Client: What is the target, and where does the binder sit?

Consultant: It is a stress responsive alpha/beta barrel protein from Burkholderiales, possibly a single domain of it. The site runs from a helix through a loop into a strand. All structures and outcomes here are computed, and no experiment backs any statement about binding.

Client: The target sequence is: MFSHTVLLKFTRSDEDFFKQIRDYTERMRAECDGVKELHFVQNESSRSSGFTHGFITSFVDEAAHDRYQNVPVHIELKQYMMPHVSDLVVLDSTIS

The starting nanobody, numbered sequentially along its chain, is: EVQLVESGGGLVQAGGSLRLSCVASGIILENYIMAWYRQPPGNERDWVATIYLGDTFYADSVKGRFTVSRDNAKNTLYLQMNSLEPEDTATYYCWDPKTEIWGQGTLVTVSS

In silico complex, binder last:
Amino acid sequence: MFSHTVLLKFTRSDEDFFKQIRDYTERMRAECDGVKELHFVQNESSRSSGFTHGFITSFVDEAAHDRYQNVPVHIELKQYMMPHVSDLVVLDSTIS
Amino acid sequence: EVQLVESGGGLVQAGGSLRLSCVASGIILENYIMAWYRQPPGNERDWVATIYLGDTFYADSVKGRFTVSRDNAKNTLYLQMNSLEPEDTATYYCWDPKTEIWGQGTLVTVSS
Repeated sequence: MFSHTVLLKFTRSDEDFFKQIRDYTERMRAECDGVKELHFVQNESSRSSGFTHGFITSFVDEAAHDRYQNVPVHIELKQYMMPHVSDLVVLDSTIS
Repeated sequence: EVQLVESGGGLVQAGGSLRLSCVASGIILENYIMAWYRQPPGNERDWVATIYLGDTFYADSVKGRFTVSRDNAKNTLYLQMNSLEPEDTATYYCWDPKTEIWGQGTLVTVSS
């Protein structure tokens, strides 16, 4: 199993922005093979270091993660959201 | 202290090319989200391009004509502008969204 977790600081906080991101994640779940988990979540921790949201994703293997990174809907999501991201951090790990 | 210094602006004829530079100090650009914005005369600043690691993102108005890149050894952000048109006339700024620091800007004038 390959885990891909992304923490993000967004500079937008309006509901239309988050709704559009959630719509992208639904499309990605439907269109990508080998995705085990895919969640877009609000960071509920007081120890967040300012990271407001995250993607919690997991894949059957690293090859499935590589395919996910290159599907058109994922490219569209990054094009949409990246102008509104001030910082992000990624944890990628193979979990055996 | 974080400082961003743009250069490379000037007067160019339509169809021409320019390369803008943004030299950073006080931060290491390699691991940062960095952006180019432009402010046409009498208008608000518009987003142009964003770079994060090897990923690049562009406004629709510049896709296929502009390329953002980074030289990590020189801690410098670039904007290659090709096929310039008069509507590209603006002051161009590099911006660090994490620190909210702007550069001073460099003027690009595209003549017909």

How do they meet?

Consultant: At the target's helix, binder D55 forms a salt bridge with K78, F57 lies against K78, Q79 and M82, and the backbone of Y58 hydrogen-bonds to Q79. Y52, also in CDR2, touches M82 and L88, while framework W47 rests on the target's P83. Toward the strand, I33 in CDR1 covers V85, S86 and D87. From CDR3, P97 meets S86 and K98 pairs with D87.

Client: The first step is D55E with F57W, in CDR2. What happens?

Consultant: Predicted affinity is higher, and this becomes the running best. E55 keeps the salt bridge to target K78, and W57 covers K78, Q79 and M82 as phenylalanine does. A longer acid may reach the lysine more easily, and a broader ring may bury more of the helix, but their effects cannot be separated.

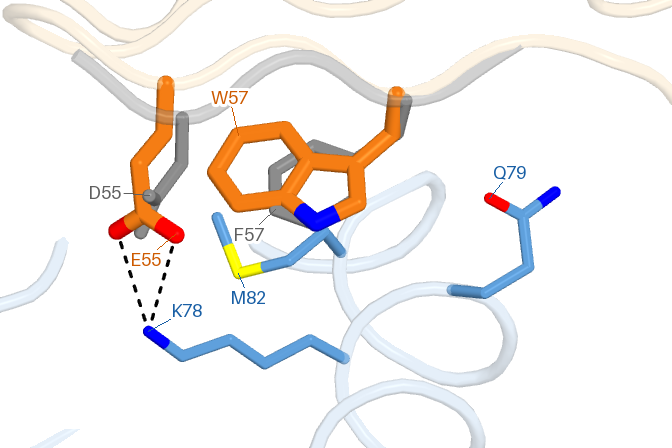
F57W and D55E beside target K78, Q79 and M82, with old side chains gray, new ones orange and target residues blue. Here and below, any dashes link polar atoms that lie close in one sampled model; the discussion ignores those that don't recur across predictions.

Client: What about adding G54D and Y58H in the same loop?

Consultant: Predicted binding is improved, so both carry forward. Position 54 has no steady target contact before or after, and H58 keeps the backbone hydrogen bond to Q79. The contacts do not explain the gain.

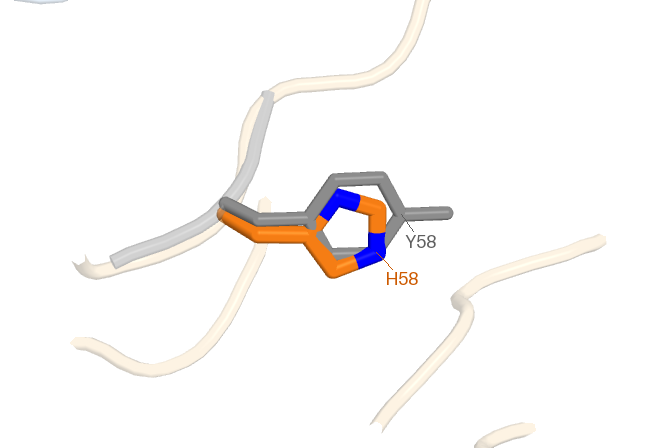
Y58H, with no target residue near enough to be drawn.

Client: And T50E with E55D?

Consultant: Predicted affinity is far lower, with no reliable placement on the target. In the running best, T50 in CDR2 grazes target M82 and P83, and E55 pairs with K78. Aspartate makes that salt bridge in the starting design, so I suspect the new charge beside a nonpolar patch, though neither mutation is isolated.

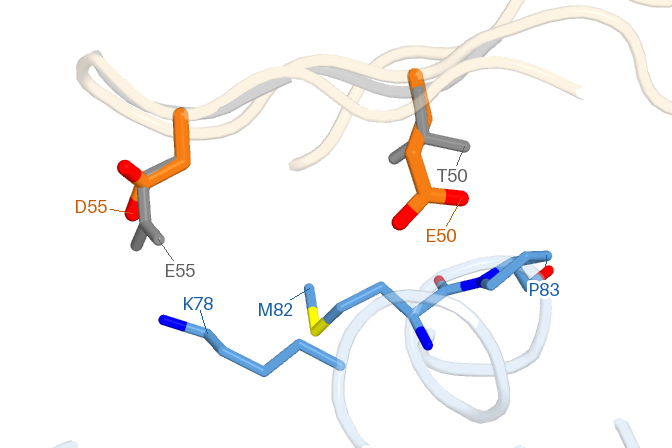
T50E and E55D near target K78, M82 and P83, with the variant overlaid on the earlier pose.

Client: How do W57Y and P97S fare?

Consultant: They leave predicted binding greatly reduced. In the running best, W57 rests on target K78 and M82. Y57 touches these plus Q79, and binder Y52 regains M82. S97 still meets S86, but neighboring K98 stops packing against D87. Proline may hold CDR3 in shape, and extra contacts at the helix need not mean a better interface.

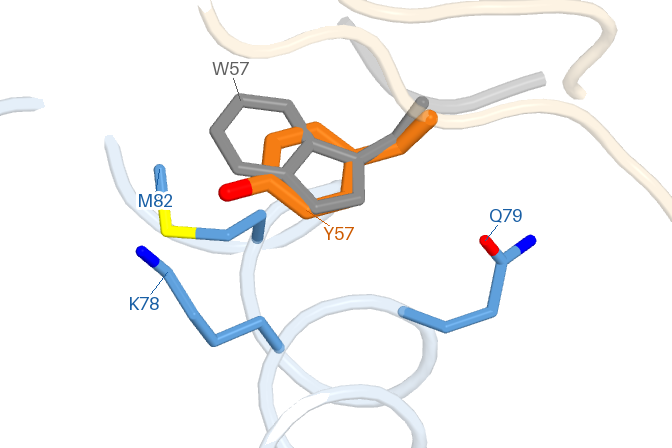
W57Y with target K78, Q79 and M82.

Client: Next is I33M with Y52R.

Consultant: Predicted affinity is much lower, and the model cannot settle on a complex. In the running best, I33 lies on target V85, D87 and L88, with Y52 also on L88. Flexible methionine and charged arginine may suit this largely nonpolar patch less well than a branched side chain and a ring.

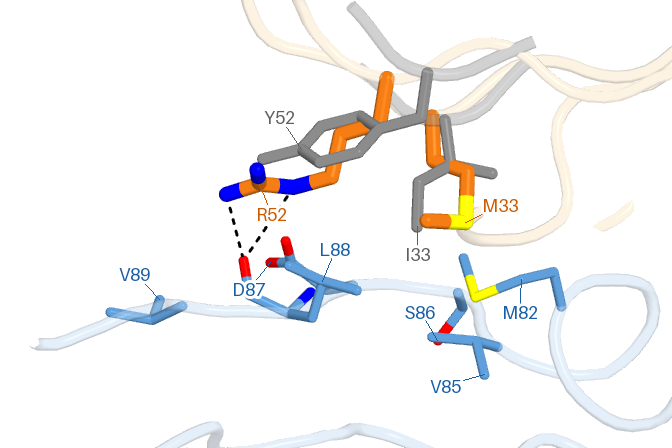
I33M and Y52R beside target M82, V85, S86, D87, L88 and V89.

Client: What do T50L and K98Y do?

Consultant: Predicted binding is sharply reduced, with no trustworthy pose. Tyrosine cannot replace the salt bridge from K98 to target D87, and leucine adds bulk where threonine just brushes M82 and P83. Either could be responsible.

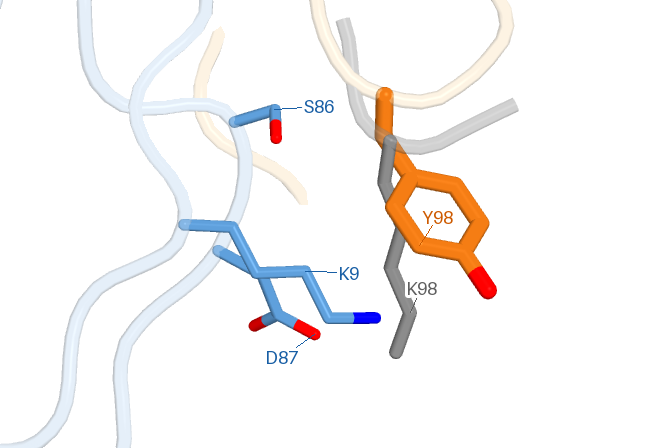
K98Y near target K9, S86 and D87.

Client: Suppose we take W57F and H58Y.

Consultant: Predicted affinity is lower. Both restore starting residues: F57 contacts target Q79 as well as K78 and M82, and Y58 retains the backbone bond to Q79. Since D54 and E55 remain, tryptophan, histidine or both appear to contribute to the running best.

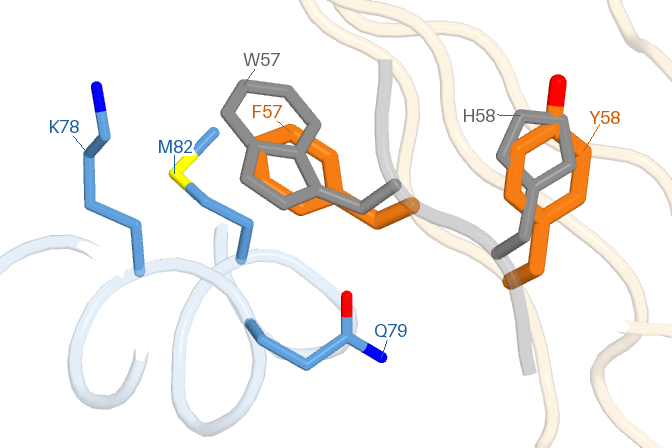
W57F and H58Y beside target K78, Q79 and M82.

Client: And W57Y with H58Y?

Consultant: Here too predicted binding is reduced. Y57 lies on target K78, Q79 and M82, and binder Y52 picks up M82, but Y58 has no steady contact, so the bond to Q79 is gone. The drop is milder than with W57Y and P97S, which hints that losing the proline is costly.

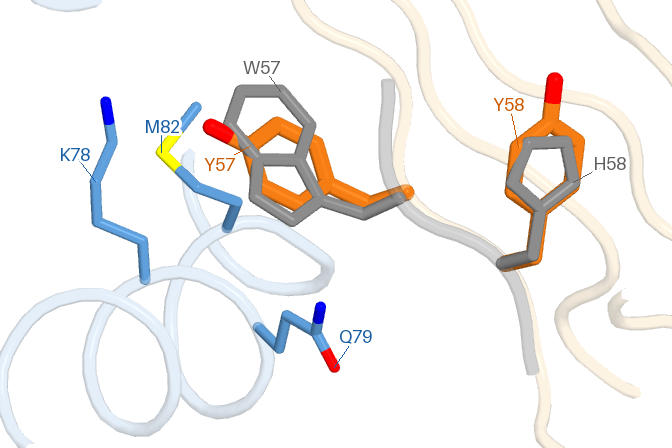
W57Y and H58Y with target K78, Q79 and M82.

Client: What comes of E55H with K98Y?

Consultant: The result is far lower predicted affinity and no dependable binding mode. These mutations remove the acid facing target K78 and the base facing D87. Losing charge pairing at both ends of the site is a plausible cause.

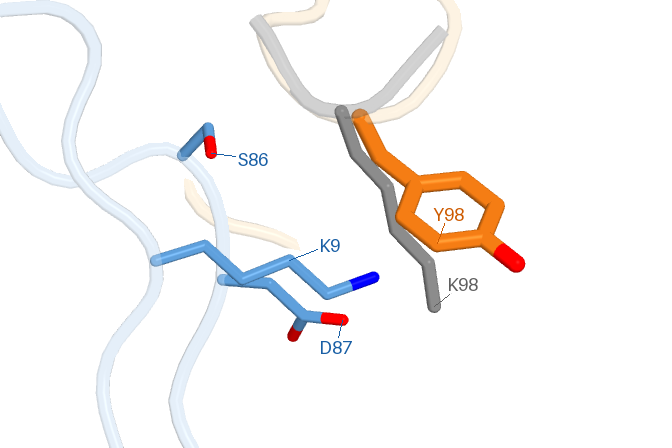
K98Y near target K9, S86 and D87, with the variant superposed on the earlier pose.

Client: How about T50S and H58R?

Consultant: Predicted binding is heavily reduced, and the placement is uncertain. Serine lacks a methyl group that threonine could offer target M82 and P83. H58 bonds to Q79 through its backbone, which arginine could also do, so the contacts give no clear explanation.

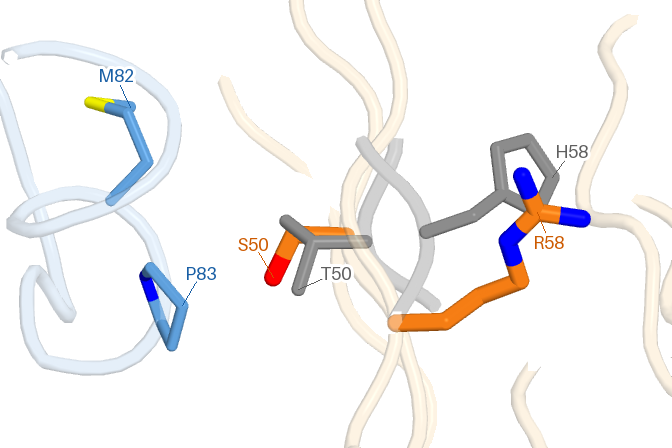
H58R and T50S near target M82 and P83.

Client: The next step combines Y32R in CDR1 with T99L and E100N in CDR3.

Consultant: Predicted affinity is higher, and all three join the running best. None touches the target steadily, before or after. They make the binder more positive and sit next to I33 and K98, so electrostatics or loop shape might matter, but that is conjecture.

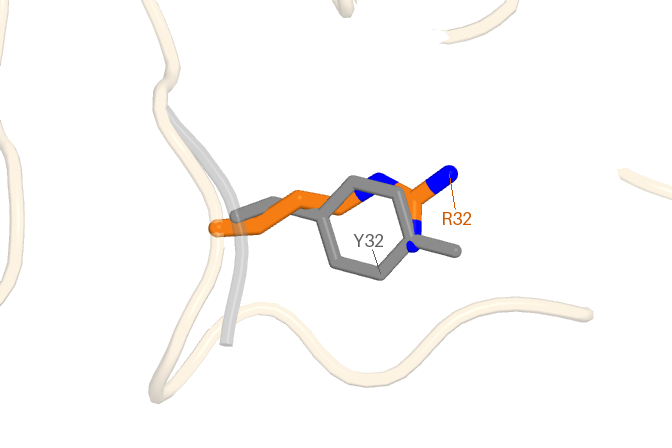
Y32R, with no target residue close enough to appear.

Client: From there, what about Y52N and E55Y?

Consultant: Predicted binding is greatly reduced, and no convincing complex emerges. Small, polar asparagine is probably a poor substitute for the ring on target L88, while tyrosine at 55 has no charge to pair with K78.

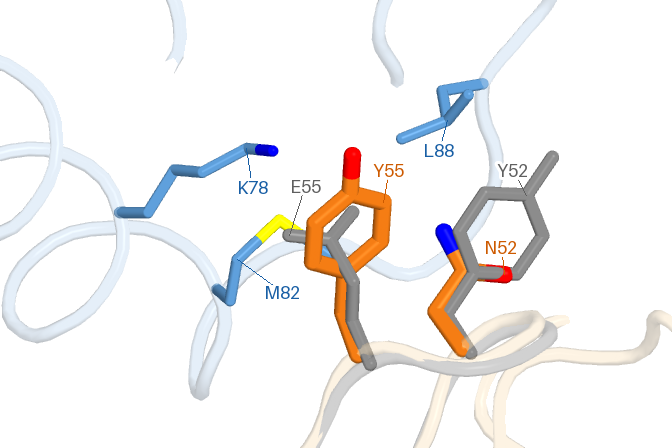
Y52N and E55Y near target K78, M82 and L88, with the variant overlaid on the earlier pose.

Client: And H58L with P97Q?

Consultant: This pair has much lower predicted affinity and no reliable pose. In the running best, H58 bonds to target Q79 and P97 rests on S86. Glutamine is longer and frees the backbone, which fits the idea that proline shapes CDR3, although leucine may share the blame.

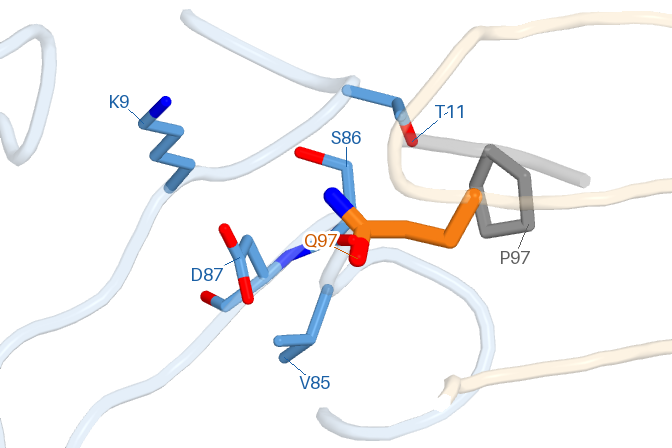
P97Q near target K9, T11, V85, S86 and D87, with the variant placed on the earlier pose.

Client: What happens with W57D, H58S and P97H?

Consultant: Predicted binding is severely reduced, leaving the pose unresolved. Aspartate could in principle pair with target K78, but offers little surface to M82. The residue bonding to Q79 and the proline on S86 change too, so no single cause stands out.

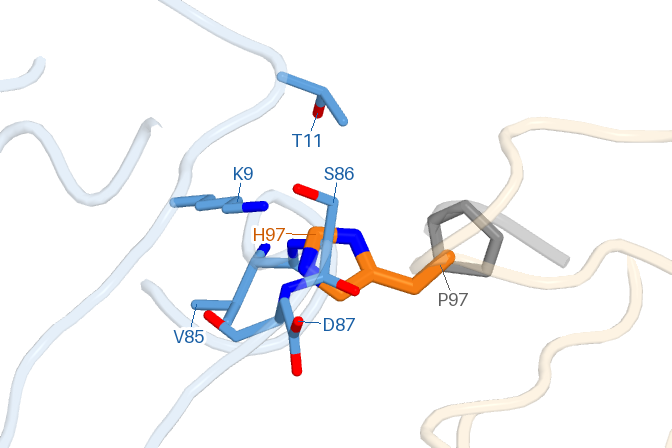
P97H near target K9, T11, V85, S86 and D87, with the variant superposed on the earlier pose.

Client: How does I33H with K98L turn out?

Consultant: Predicted affinity is far lower, again without a credible placement. Histidine brings polarity to target V85 and L88, and leucine cannot form the salt bridge with D87. Both probably weaken the hold on the strand.

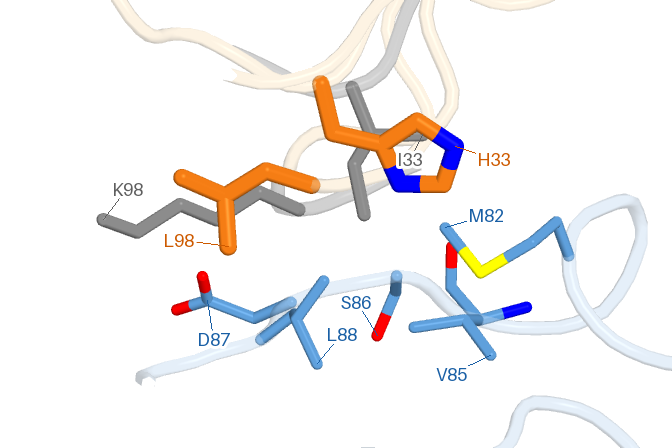
I33H and K98L beside target M82, V85, S86, D87 and L88.

Client: And I33E, Y52A and W57Y together?

Consultant: Predicted binding is much reduced, and the nanobody docks differently. E33 leaves target V85, D87 and L88 for a salt bridge with R12, also hydrogen-bonding to and lying against Y80. A52 gives up L88 and only skims R12, while Y57 moves from K78 and M82 to R12 and H84. An acid near D87 and the missing ring at 52 may disfavor the original pose, and the new contacts do not compensate.

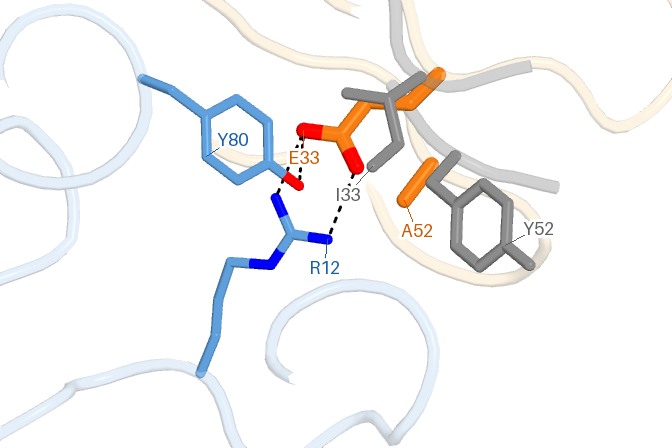
I33E and Y52A with target R12 and Y80, with the earlier binder overlaid on the variant's pose.

Client: Which design is best overall?

Consultant: The one carrying Y32R, G54D, D55E, F57W, Y58H, T99L and E100N. Its predicted affinity is far higher than at the start, and its interface is confidently modelled, with binder W95 also resting on target T11. Its sequence is: EVQLVESGGGLVQAGGSLRLSCVASGIILENRIMAWYRQPPGNERDWVATIYLDETWHADSVKGRFTVSRDNAKNTLYLQMNSLEPEDTATYYCWDPKLNIWGQGTLVTVSS

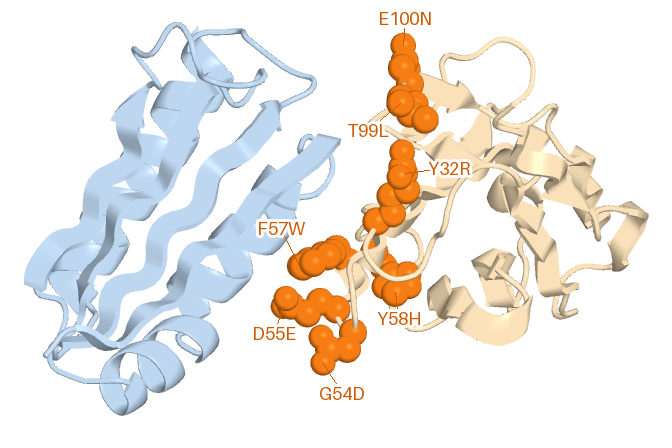
The whole final complex, with the target pale blue, the binder pale orange and side chains that differ from the start as orange spheres.

Client: So what does this target want from a binder?

Consultant: The predictions favor complementary charges at both ends of the site: an acid at binder 55 for target K78, and lysine at 98 for D87. Between them they favor close packing, with W57 on K78 and M82, W47 on P83, I33 on V85 and L88, Y52 on L88, and P97 on S86. They also favor keeping threonine at 50 and histidine at 58, whose backbone bonds to Q79.

They disfavor removing either salt bridge, putting polar or charged residues at 33 or 52, shrinking the ring at 57, and replacing P97. Because the mutations come in groups, these preferences are inferences about each position.